# Fitting a helical minibinder to a bacterial UPF0310 protein

The site on the bacterial UPF0310 protein E6H48_01930 posed a problem of mixed chemistry. Built largely from loops, it set aromatic rings and prolines beside charged side chains and exposed backbone. A binder had to cover the nonpolar patches without stranding the polar groups between them. All structures and binding outcomes here were predicted, with no experiment to support them.

Target sequence: MKQATLVRNYWIGVVSKTHVDKAVAGGYTQLNHGKAGPLERMREGDGFAFYSPRIDHPYGAPLQAFTAIGRVGRGAIFQADEGDGFVPFRRAVDYLPAHEAPIKPLIEALSFIRNKAFWGAAFRFGFVKLPEADFALIAAAMGRDFARDFPDFPSGSGVIPTSTGRSLTATEVARA

Starting 65-residue binder: MEDINDLFEELWMYREELKRLQSKIAYYRKTGNRSKQRRARRKARRLRRRIRELEKEIDEMMEEQ

The binder's first helix made most of the contacts, running from target F118 past H33 to D84, while the end of its second helix also reached F118. Each mutant was made from, and compared with, the best design so far, called the working design.

## 1. E10D

Our calculations indicated that E10D favored complex formation. Binder E10, in the first helix, had only grazed target R54, whereas the shorter aspartate formed a salt bridge with it. The carboxylate was probably better placed, enough to outweigh the loss of a bridge between binder K24 and target D84. E10D entered the working design.

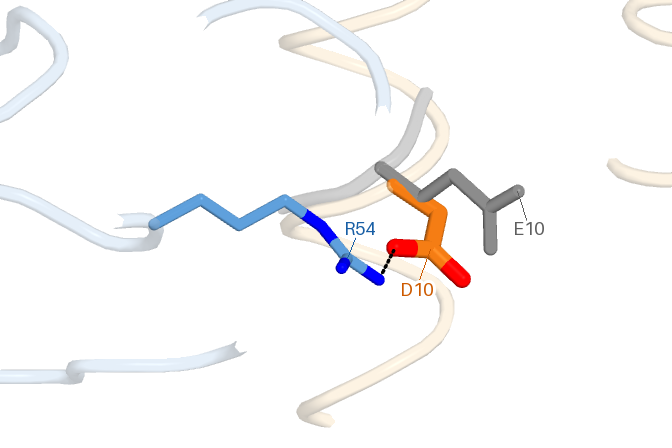
E10D beside target R54, with the old side chain in gray, the new one in orange and target residues in blue. Each close-up shows one of several predicted models, with close polar atoms joined by dashes; the text follows the consensus of the predictions, so the two can differ.

## 2. F8Y and E17D

The predicted effect of F8Y with E17D on affinity was severely detrimental. Binder F8 had rested against target F118, G120 and A121, and binder E17 had hydrogen-bonded to target H57. The mutant could not be placed reliably on the target. An added hydroxyl in a nonpolar patch or a shortened acid could each have been responsible. Neither edit was kept.

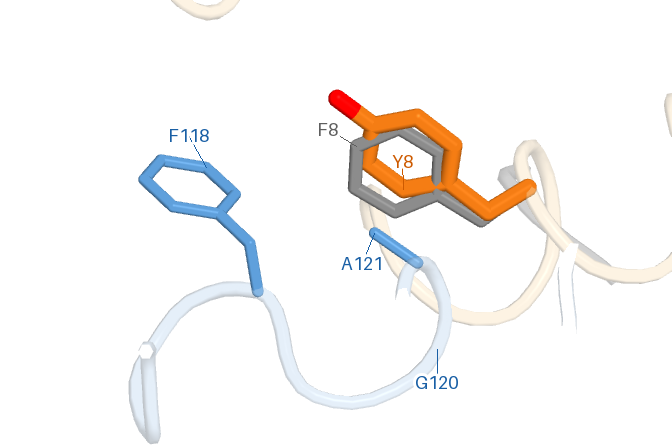
F8Y with target F118, G120 and A121.

## 3. M13T and K19Y

For the M13T and K19Y variant, we expected binding far weaker than the working design's. Binder M13 had lain against target R54, H57 and P58, and binder K19 against target H33. No dependable binding geometry emerged. Threonine is short, β-branched and a poor helix former, making it a plausible cause, though the edits were not separated. Both were dropped.

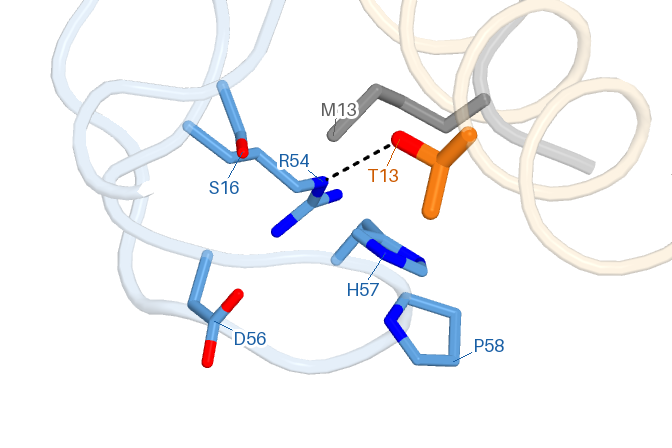
M13T with target S16, R54, D56, H57 and P58.

## 4. E17D

Swapping in E17D alone was predicted to leave a weaker binder. Glutamate had hydrogen-bonded to target H57 and touched P58, but aspartate scarcely reached H57, and binder M13 also lost P58. This position apparently needed the extra methylene. The penalty was smaller than in mutant 2, suggesting that F8Y had added harm there. E17 stayed.

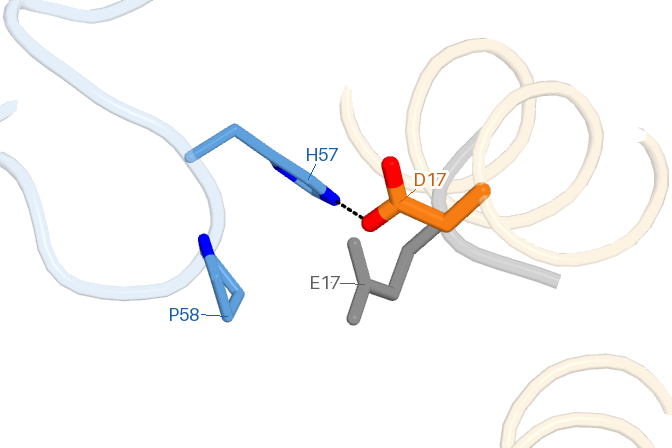
E17D with target H57 and P58.

## 5. F8S and M13L

In mutant F8S with M13L, predicted binding was greatly diminished. Serine at binder position 8 kept none of the ring's hold on target F118, G120 and A121. Leucine at 13 still met target R54 and H57, trading P58 for P53. The vacated nonpolar patch was the likelier cause, although a share for M13L could not be excluded. The pair was discarded.

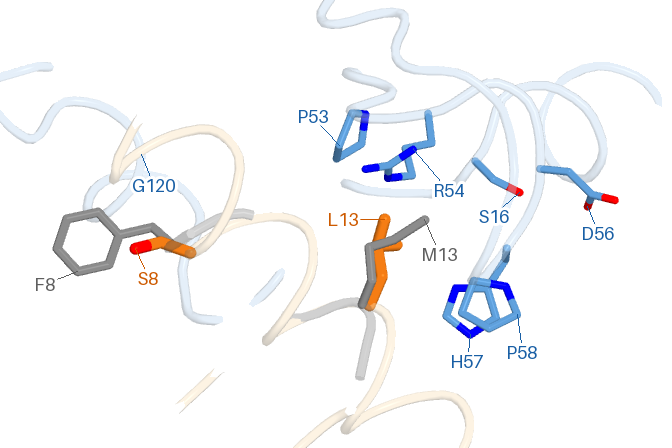
M13L and F8S with target S16, P53, R54, H57, P58 and G120.

## 6. R15E

The calculations indicated that R15E favored association with the target. Binder R15 had made no lasting contact, and glutamate only brushed target R124. Nearby, binder W12 gained target V15 but lost R124 and G126, and binder M13 lost H57. These contacts explained little, but replacing a positive charge near R124 with a negative one may have relieved repulsion. R15E was carried forward.

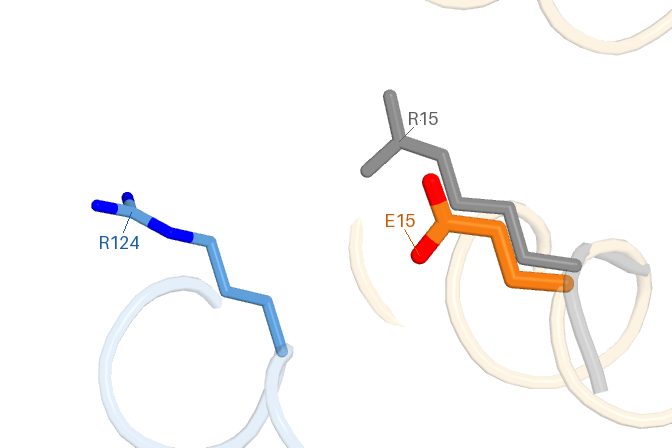
R15E with target R124.

## 7. M62L

The modelled effect of M62L on affinity was strongly detrimental. At the end of the binder's second helix, both methionine and leucine touched target F118. Binder W12 and M13 meanwhile reversed the contact changes seen in mutant 6. Nothing in this accounted for so large a penalty, though unbranched methionine may have fitted the ring more comfortably. M62 was retained.

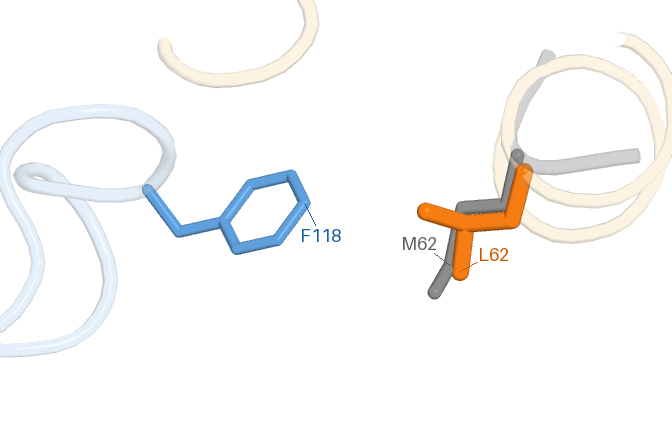
M62L with target F118, the old binder laid onto the new pose.

## 8. E9P and R20V

For the E9P and R20V variant, we expected stronger binding than the working design's. Binder E9 had hydrogen-bonded to target Y51 and Q64 and touched P53 and W119, while proline kept only P53. Valine at binder position 20 preserved arginine's contact with target H33 and added F86.

The binder also settled differently: its D3 now hydrogen-bonded to target Q64, its N5 lost a bond to the A117 backbone, and its W12 left V14 and V15. Proline usually disrupts a helix, but may have been tolerable this near the start. The gain could have come from the new seating, the nonpolar contact with F86, or both. Both edits were adopted.

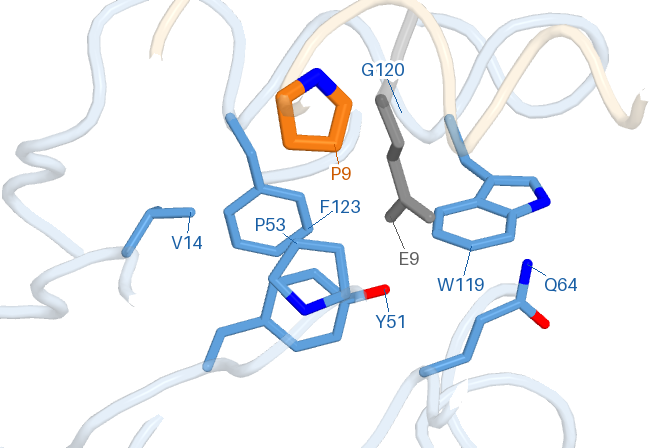
E9P with target Y51, P53, Q64, W119 and neighboring residues.

## 9. D6L, S23V and D59A

Swapping in D6L, S23V and D59A was predicted to give a stronger binder. Binder D6 had hydrogen-bonded to target Q64, and leucine gave up that bond to spread across P53, R54, P62 and Q64. Valine at binder position 23 reached target F86, which serine had not. Position 59, in the second helix, stayed clear of the target throughout. Added nonpolar burial was a reasonable explanation, but no single edit could be credited. All three joined the working design.

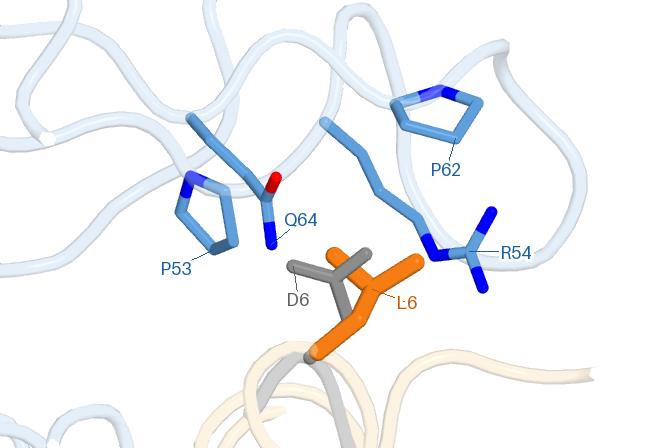
D6L with target P53, R54, P62 and Q64.

## 10. W12F

In mutant W12F, predicted binding was essentially preserved. Like the binder's tryptophan, phenylalanine lay along target R124, F125 and G126, though it exchanged N32 for V14. Binder N5 regained its bond to the target A117 backbone. A single aromatic ring seemed sufficient here, but with no clear gain W12 stayed.

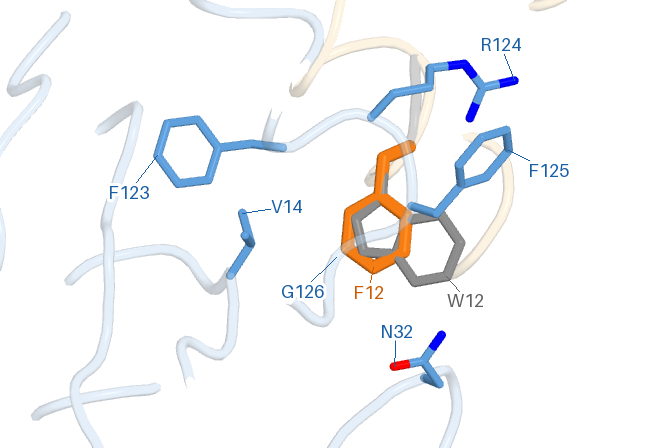
W12F with target V14, N32 and F123 through G126.

## 11. I4A and L6N

Our calculations indicated that I4A with L6N was roughly neutral toward complex formation. Alanine lost the contact binder I4 had made with target F118. Asparagine at 6 covered less surface than leucine but hydrogen-bonded to target Q64 and the P53 backbone, while binder D3 lost its links to target Q64 and K104. The new polar bonds may have offset these losses. The working design was unchanged.

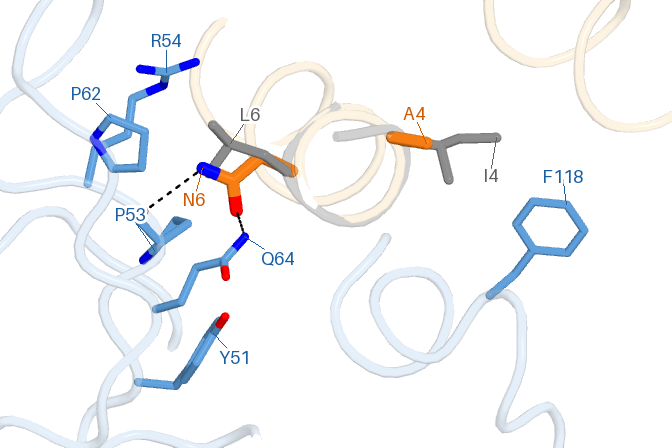
L6N and I4A with target P53, R54, P62, Q64 and F118.

## 12. M13H, K19Y and Q65A

No appreciable effect on affinity was expected from M13H, K19Y and Q65A. Histidine kept binder M13's contacts with target V15 and H57, added P53 and hydrogen-bonded to the V14 backbone. Tyrosine at 19 retained target H33 and added K35, and the terminal alanine still touched target F118. Against these gains, binder E16 lost hydrogen bonds to the target N32 backbone and to H33. Tolerance of K19Y here pointed toward M13T as the trouble in mutant 3, although the background had changed. None was adopted.

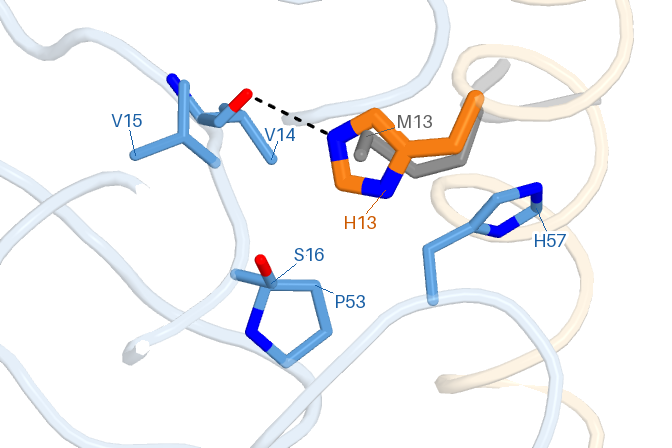
M13H with target V14, V15, S16, P53 and H57.

## 13. D10Q, L11W and Q65M

For the D10Q, L11W and Q65M variant, we expected weaker binding than the working design's. Glutamine replaced binder D10's salt bridge to target R54 with hydrogen bonds to R54, H57 and the P58 backbone. Tryptophan at 11 met target F125 where leucine had met R124, and position 65 stayed on F118. The bridge that binder E15 had by now formed with target R124 also vanished. Losing these charge pairs may have cost more than a new one, between binder E2 and target R54, returned. The edits were set aside.

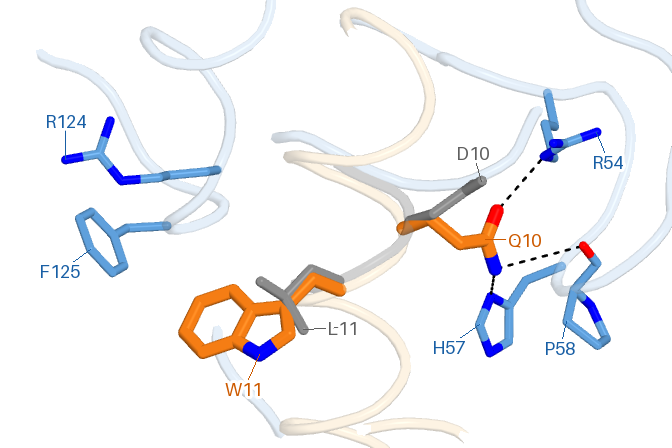
D10Q and L11W with target R54, H57, P58, R124 and F125.

## 14. L6F, V20F and R50E

Swapping in L6F, V20F and R50E was predicted to leave a much weaker binder. Phenylalanine at binder position 6 kept target P62 and Q64 but lost P53 and R54, and at 20 it kept F86 but lost H33. Glutamate at 50, in the second helix, newly hydrogen-bonded to target Y59. Elsewhere, binder F8 lost target F118, and binder D3 lost Q64 and K104. The bulky rings may have pried the first helix out of place. None was kept.

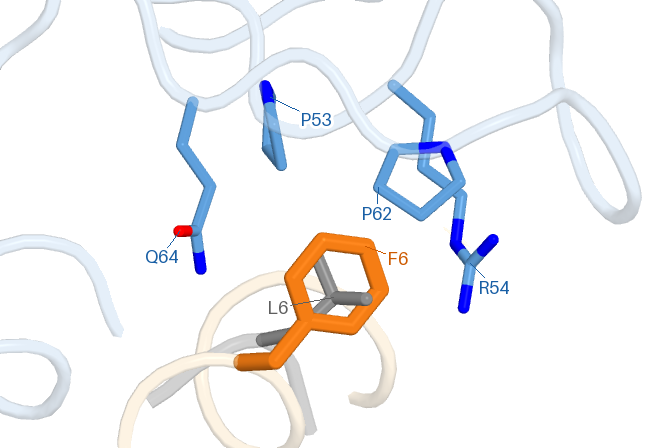
L6F with target P53, R54, P62 and Q64.

## 15. D10H and E16L

In mutant D10H with E16L, computed binding was sharply diminished. Histidine at binder position 10 touched target R54 and P58 but made no salt bridge, although binder E2 picked one up with R54. Leucine at 16 still lay against target N32 and H33, but could not make glutamate's hydrogen bonds to their backbone or to the H33 side chain. Both edits thus replaced polar pairing with mere contact, a likely source of the penalty. Both were dropped.

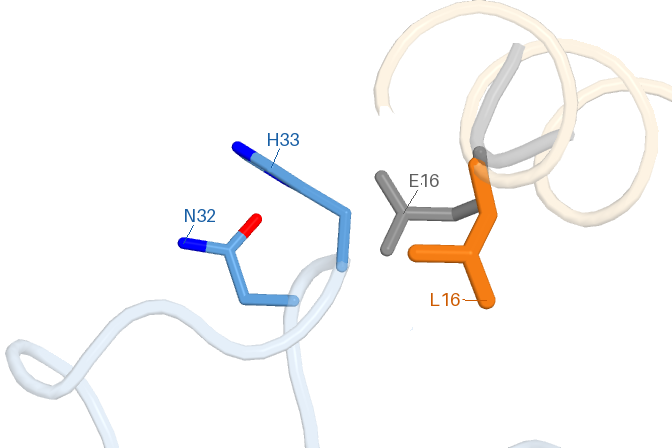
E16L with target N32 and H33.

## The best design

The best design was mutant 9, carrying D6L, E9P, E10D, R15E, R20V, S23V and D59A. Its predicted binding was far better than the starting design's, and its interface was modelled with confidence.

Final sequence: MEDINLLFPDLWMYEEELKVLQVKIAYYRKTGNRSKQRRARRKARRLRRRIRELEKEIAEMMEEQ

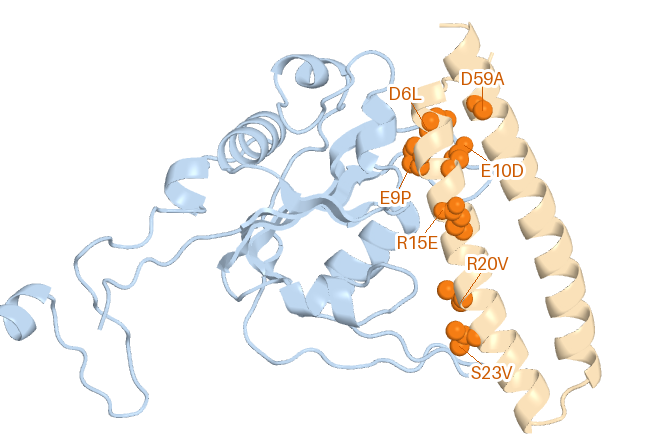
The final complex, with the target in pale blue, the binder in pale orange and side chains that differ from the start as orange spheres.

## What this target wanted

The predictions favored a helix with nonpolar anchors and acids of the proper reach. The anchors were binder F8 against target F118, G120 and A121, M62 against F118, and tryptophan or phenylalanine at 12 along R124 to G126. Proline at 9 beside target P53 and valines at 20 and 23 beside F86 arrived in favorable combinations. Position 6 accepted leucine or hydrogen-bonding asparagine, and position 13 methionine or histidine, each substitution judged alongside other edits.

Among the acids, the predictions favored short aspartate at binder position 10 for target R54, longer glutamate at 17 for H57, and glutamate over arginine at 15 near R124. Glutamate at 16 supplied the hydrogen bonds to target N32 and H33.

The clearest edits to avoid were E17D and M62L, each predicted to weaken binding on its own. Evidence from combined edits also argued against serine or tyrosine at binder position 8, threonine at 13, phenylalanine at 6 and 20, and removing the acids at 10 and 16.